# Fitting a nanobody to the CH domain of smoothelin-like protein 2

A protein surface that mixes acidic side chains with exposed hydrophobic ones is an awkward thing to bind. Covering the greasy groups releases water and pays for association, but covering a carboxylate is costly unless it finds a new partner. The calponin-homology (CH) domain of human smoothelin-like protein 2 poses this problem, and here a series of nanobody variants is compared against it.

The target sequence: SSIKQILLEWCRSKTLGYQHVDLQNFSSSWSDGMAFCALVHSFFPDAFDYNSLSPTQRQKNFELAFTMAENLANCERLIEVEDMMVMGRKPDPMCVFTYVQSLYNHLR

The starting nanobody: QLQLVESGGGLVQAGGSMRLSCAASGSSRRYLMGWHRQAPGKQRELVAAILVDTEEYDDSVKGRFTISRDNTKNTVYLQMNSLKVEDTAVYYCARRRAAWPYYDYWGQGTQVTVSS

Predicted complex (target, then binder):
Amino acid sequence: SSIKQILLEWCRSKTLGYQHVDLQNFSSSWSDGMAFCALVHSFFPDAFDYNSLSPTQRQKNFELAFTMAENLANCERLIEVEDMMVMGRKPDPMCVFTYVQSLYNHLR
Amino acid sequence: QLQLVESGGGLVQAGGSMRLSCAASGSSRRYLMGWHRQAPGKQRELVAAILVDTEEYDDSVKGRFTISRDNTKNTVYLQMNSLKVEDTAVYYCARRRAAWPYYDYWGQGTQVTVSS
């Protein structure tokens, strides 16, 4: 198995049971920010109310996830919220993979 | 103003090896650094890219070229092995923010010529 597949399986494991999360790749599956929020929430379930989030509020979702990862896990922003918004429905998989790998290193 | 300076190009026989360097005056590991090449009569194409520890390669060089980074020297390298005549090109180093749609700084390029 590739390093990418192993990381994706880890993300699936941590986000099991989270609504609006269906992790198939390191691109479109992360495009609405819900997967980032779910992953961070799985480690800090008291930090915010995941069930109040909506996949349509992409900017809010990215800001929440990146802020919480930075503040609670010391995981620096490698992707800015504005960059995710500009990339739309197919964010750059190299960028997403790199950041998710950083999340793995800081959350686990 | 960031400057990118490539070095290490030259003439090499097919089957040989060469290492290119790209010295940056102030880049950080949070930037995507890429090696591009432009062969005569062709458009510039991405060869390899590195972001933090993530590496990506064009299929035509996979297994032969290796991109790496030394953050203490702000330098990115391209190790080119098993060189072929079709690898002949001017090689450019470029930088962009991760996720940004275009490169904001380019080096002047270094010529690599692979002879048969």

All structures and outcomes below come from a prediction model, so real binding may differ. Each step alters the baseline, meaning the best design so far. Residues are numbered sequentially along each chain, not by an antibody scheme.

## Step 1: A99W

Ala99, in the binder's CDR3 loop, becomes tryptophan. The starting design has no reliable placement on the target, so alanine's contacts are unknown. With A99W, the binder is predicted to grip the target worse. Its placement stays uncertain, and the large indole may simply be hard to accommodate. Alanine stays.

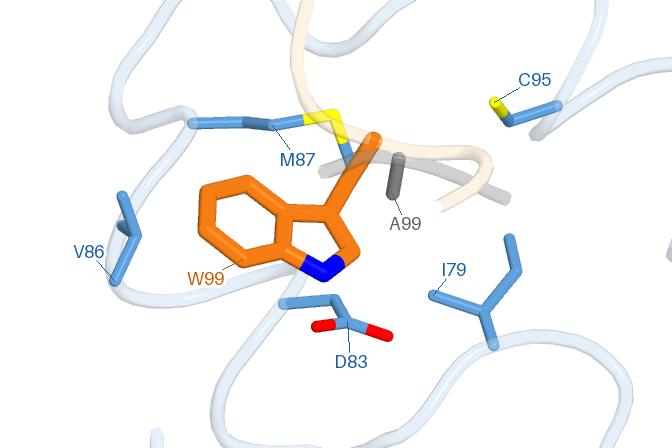
A99W near target Ile79, Asp83, Val86, Met87 and Cys95, with the old side chain in gray, the new one in orange and target residues in blue. Throughout, dashed lines are the polar contacts of just the one model drawn; the text goes by what most predictions agree on, which may be fewer bonds.

## Step 2: T54H

In CDR2, binder Thr54, whose partners are likewise unknown, becomes histidine. The predicted outcome for engagement of the target is a loss. Neither version docks convincingly, so contacts cannot explain the result, and the change is dropped.

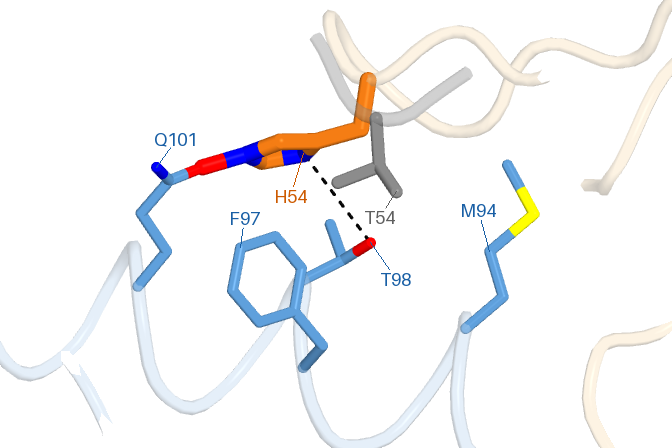
T54H beside target Met94, Phe97, Thr98 and Gln101.

## Step 3: A99G

Binder Ala99, still without assignable contacts, loses its methyl group. Computed affinity following A99G increases over the baseline. The nanobody now takes a definite position, with Gly99 brushing target Asp83, Val86, Met87 and Cys95. Glycine beats alanine, which beats tryptophan, suggesting that the loop needs either room or backbone freedom here. A99G is carried forward.

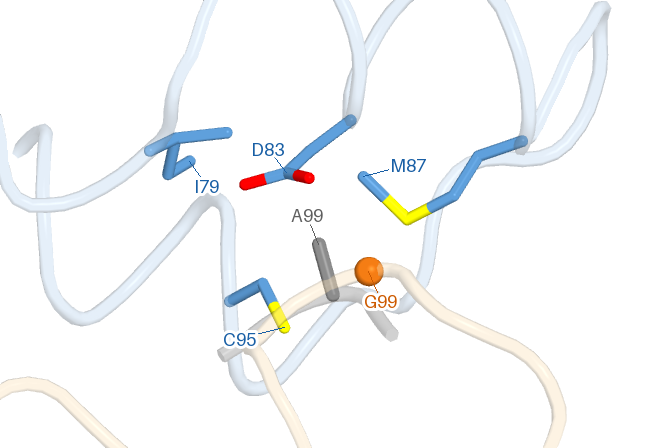
A99G with target Ile79, Asp83, Met87 and Cys95.

## Step 4: M33E

Binder Met33, in CDR1, has no lasting contact with the target. When M33E is introduced, predicted binding holds steady. Glutamate does not engage the target either. Elsewhere, binder Arg29 and Arg30 gain contacts along target Glu76 to Leu78, while binder Val52 leaves target Leu78 and binder Trp100 loses a hydrogen bond to target Asp83. These shifts may cancel out. Methionine stays.

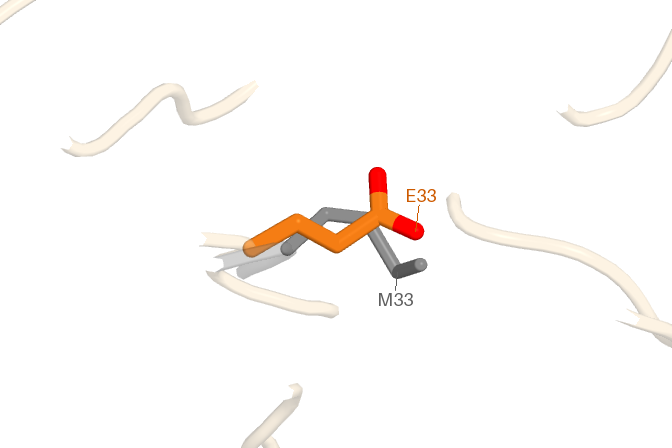
M33E, with no target residue near enough to draw.

## Step 5: R30K

CDR1's Arg30, which forms a salt bridge with target Glu76, becomes lysine. Versus the baseline, R30K is predicted to bind slightly better. Lys30 hydrogen-bonds to the backbone of target Arg77 and rests against target Leu78, and binder Arg97 gains a salt bridge to target Glu82. The slimmer side chain may fit this target loop more easily while preserving the positive charge. R30K is kept.

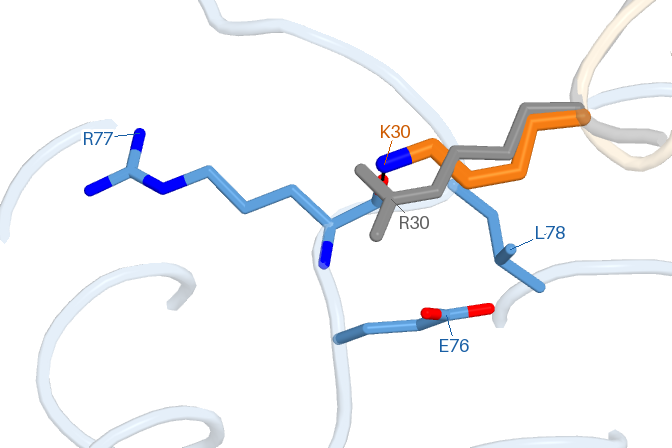
R30K alongside target Glu76, Arg77 and Leu78.

## Step 6: R29Y

Next door, binder Arg29 pairs with target Glu76 in the current baseline. With R29Y, the binder is expected to grip slightly better. Tyrosine only grazes target Glu76 and Leu78, so its contacts do not account for the gain, though an exposed salt bridge is often cheap to give up. R29Y joins the baseline.

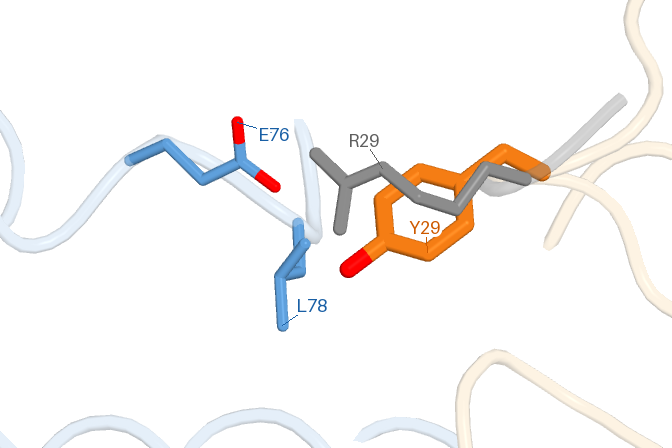
R29Y next to target Glu76 and Leu78.

## Step 7: R97S

CDR3's Arg97 forms salt bridges with target Glu82 and Asp83 and lies against the latter. The computed outcome of replacing it with serine is a large loss. The model can no longer place the nanobody reliably. Serine has neither the reach nor the charge to pair with those helical acids, which suggests that arginine anchors the complex. Arg97 stays.

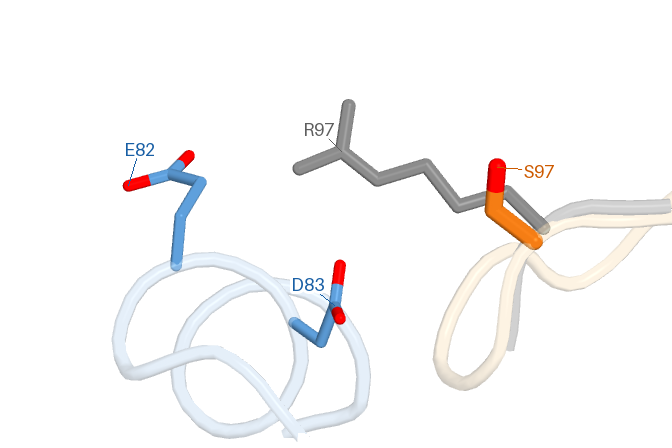
R97S with target Glu82 and Asp83.

## Step 8: L32I/A98P

CDR1's Leu32, resting on target Met94, becomes isoleucine, while CDR3's Ala98, against target Cys95, becomes proline. Modelled affinity following L32I/A98P increases.

Both new residues make only light contact, Ile32 with target Asp92, Met94 and Cys95, and Pro98 with target Asp83 and Cys95. Binder Tyr29 gains a hydrogen bond to target Glu76, and binder Trp100 settles against target Val86. Isoleucine and proline both restrict the backbone and could steady the loops, but this step cannot separate their effects. Both are kept.

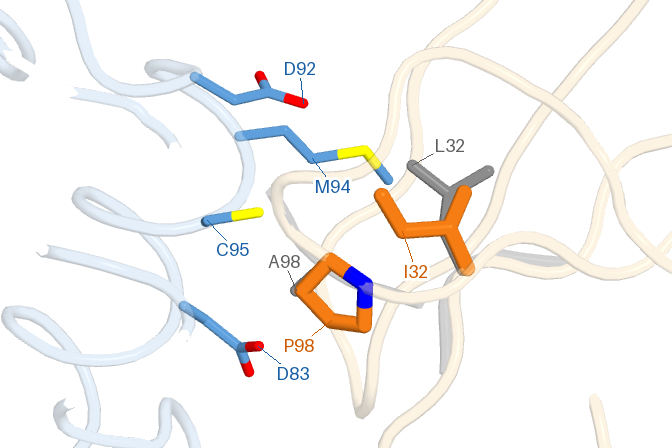
L32I/A98P near target Asp83, Asp92, Met94 and Cys95.

## Step 9: I32Y

Binder Ile32, which skims target Asp92, Met94 and Cys95, becomes tyrosine. When I32Y enters the baseline, predicted binding declines sharply. Tyr32 hydrogen-bonds to target Asp92 and the Cys95 backbone and presses on Asp92 and Met94. However, binder Tyr29 loses its hydrogen bond, and binder Lys30 and Leu51 lose their packing against target Leu78 and Met94, respectively. The ring probably makes its own contacts by prying its neighbours away. Ile32 stays.

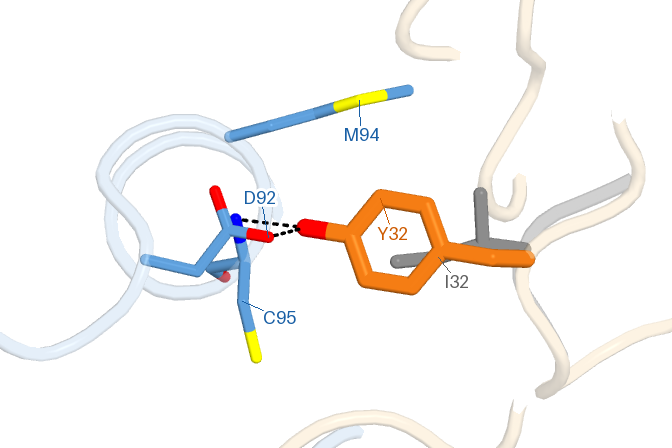
I32Y beside target Asp92, Met94 and Cys95.

## Step 10: T54Y/R96N

Binder Thr54 sits against target Met94 and Phe97 and hydrogen-bonds to target Thr98, while CDR3's Arg96 forms a salt bridge with target Asp92. Versus the baseline, T54Y/R96N is predicted to bind about equally well.

Tyr54 covers target Met94, Phe97 and Thr98 and hydrogen-bonds to target Lys4, whereas Asn96 finds no steady partner. A gain at one position may offset a loss at the other, or both may be neutral. Neither change is kept.

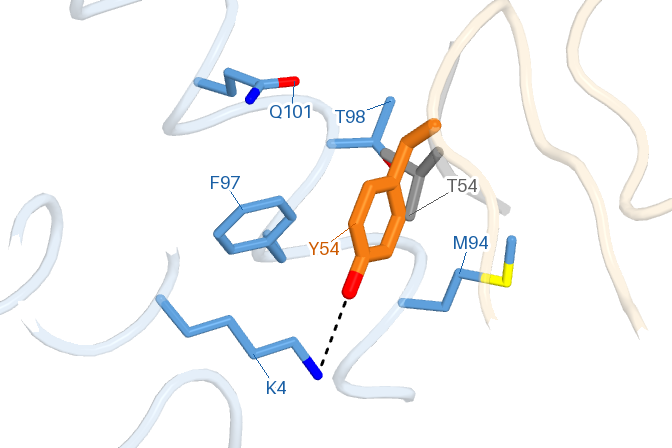
T54Y among target Lys4, Met94, Phe97, Thr98 and Gln101.

## Step 11: P98A

Binder Pro98, in light contact with target Asp83 and Cys95, returns to alanine. With P98A, the modelled grip is about the same. Ala98 nestles against target Cys95 and binder Lys30 gains a salt bridge to target Glu76, while the Tyr29 and Trp100 contacts from step 8 disappear. Since this variant retains Ile32 without the proline, L32I probably supplies most of that step's gain. The baseline keeps Pro98.

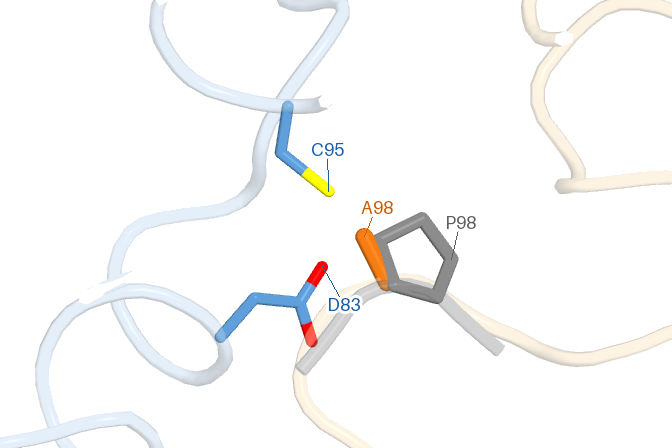
P98A with target Asp83 and Cys95.

## Step 12: L51I

CDR2's Leu51 lies across target Met94, Cys95 and Thr98. The predicted outcome of swapping it for its isomer isoleucine is a large loss. Ile51 holds only Met94, and binder Tyr29, Lys30 and Trp100 lose contacts, although others form. Moving the branch closer to the backbone apparently spoils a fit that depends on shape as well as hydrophobicity. Leucine stays.

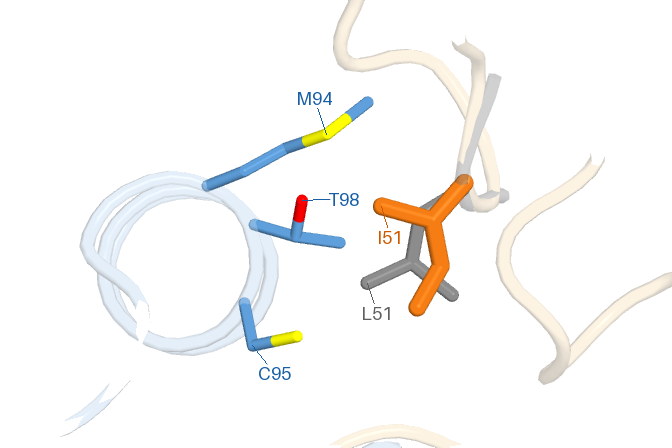
L51I against target Met94, Cys95 and Thr98.

## Step 13: P98K

Binder Pro98, just within reach of target Asp83 and Cys95, now becomes lysine. Computed affinity following P98K is maintained. Lys98 lies against both residues and forms a salt bridge with Asp83, but binder Arg97 loses its own bridge to that acid. The added charge seems mainly to take over an existing partner. The baseline is unchanged.

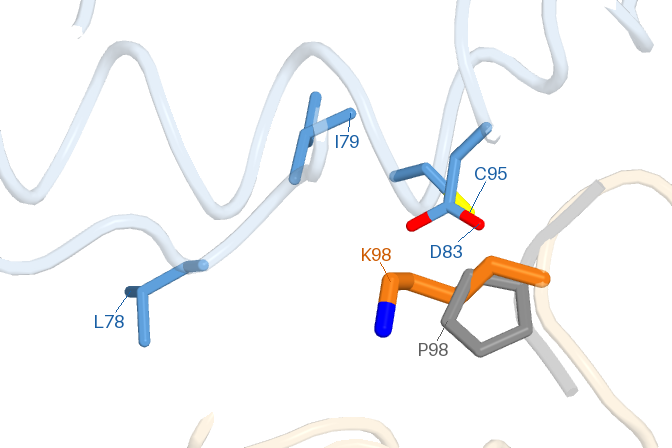
P98K near target Leu78, Ile79, Asp83 and Cys95.

## Step 14: S28I

CDR1's Ser28 makes no consistent contact with the target. When S28I is introduced, predicted binding improves. Isoleucine makes none either, so direct contacts offer no explanation, though an effect on loop shape is possible. S28I is carried forward.

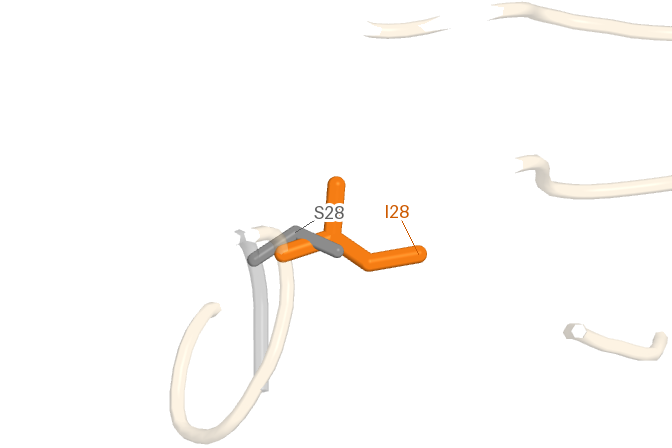
S28I, with no target residue within drawing distance.

## Step 15: K30F

Binder Lys30 now hydrogen-bonds to the backbone of target Arg77, leans on target Leu78 and forms a salt bridge with target Glu80. Versus the baseline, K30F is predicted to bind far worse, and the docking becomes uncertain. Phenylalanine could cover a leucine but cannot replace either polar interaction. With arginine only slightly behind lysine, this position likely needs a flexible, positive side chain. Lys30 stays.

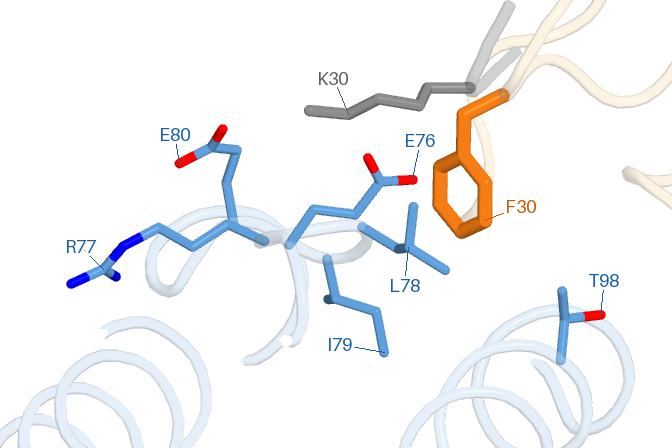
K30F with target Glu76 through Glu80 and Thr98.

## Step 16: V52F

CDR2's Val52 sits against target Leu78 and Thr98. With V52F, the binder is expected to grip far worse. Phe52 touches the same residues, but binder Tyr29, Lys30 and Leu51 lose their packing against target Glu76, Leu78 and Thr98, respectively. The ring probably acts as a wedge in a space suited to valine. The change is dropped.

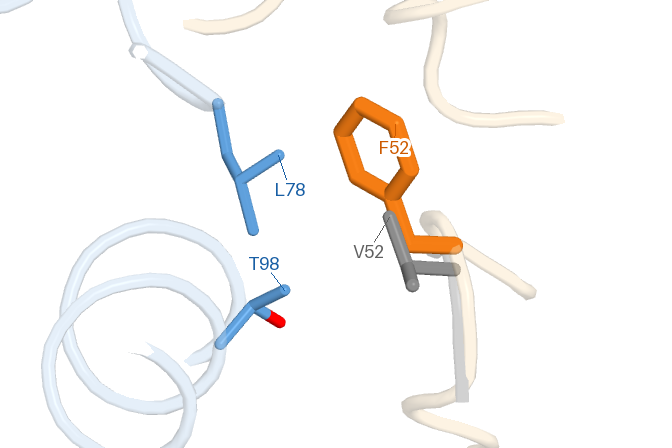
V52F beside target Leu78 and Thr98.

## Step 17: P101S

CDR3's Pro101, which has no stable target contact, becomes serine. The predicted outcome for engagement is an improvement. Ser101 has no stable contact either, leaving the cause unclear. Removing the proline ring may let CDR3 settle more comfortably. P101S is kept.

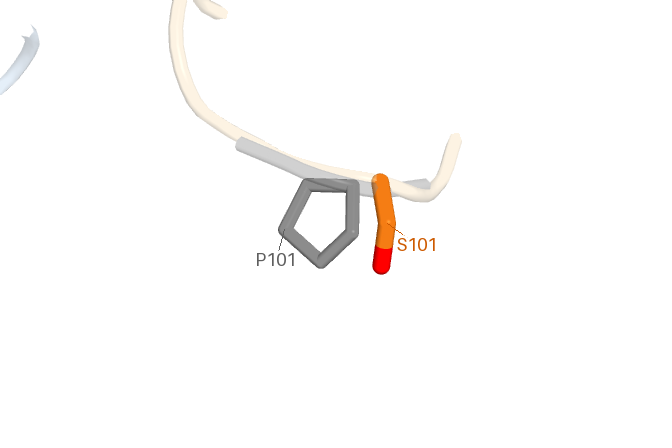
P101S, with no target residue close enough to show.

## The resulting design: S28I/R29Y/R30K/L32I/A98P/A99G/P101S

The best design of the series: QLQLVESGGGLVQAGGSMRLSCAASGSIYKYIMGWHRQAPGKQRELVAAILVDTEEYDDSVKGRFTISRDNTKNTVYLQMNSLKVEDTAVYYCARRRPGWSYYDYWGQGTQVTVSS

It is predicted to bind far better than the start, and its interface is modelled with confidence.

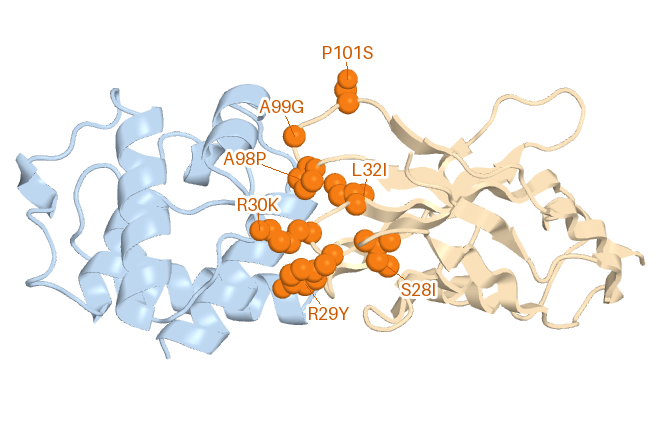
The whole final complex, with the target in pale blue, the binder in pale orange and side chains that differ from the start as orange spheres.

## What this target wants from a binder

The predictions favor compact, closely fitted side chains over the target's Leu78, Met94, Cys95, Phe97 and Thr98. CDR2 supplies them through Ala49, Leu51, Val52 and Thr54, the last adding a hydrogen bond to target Thr98. Shape matters enough that isoleucine cannot stand in for Leu51.

Around that patch, they favor long, positive side chains facing the acids. Binder Arg97 pairs with target Glu82 and Asp83, and binder Lys30 with target Glu80, and the uncharged replacement tried at each is very costly. Binder Arg96 also bridges to target Asp92, though its value is never tested alone, and binder Tyr29 hydrogen-bonds to target Glu76.

In the supporting binder positions, the model prefers glycine at 99, isoleucine at 28 and 32, and serine at 101, while 98 accepts proline, alanine or lysine. It argues against aromatic rings at 30, 32, 52 and 99. As Tyr32 illustrates, a side chain can gain contacts of its own while predicted binding as a whole falls.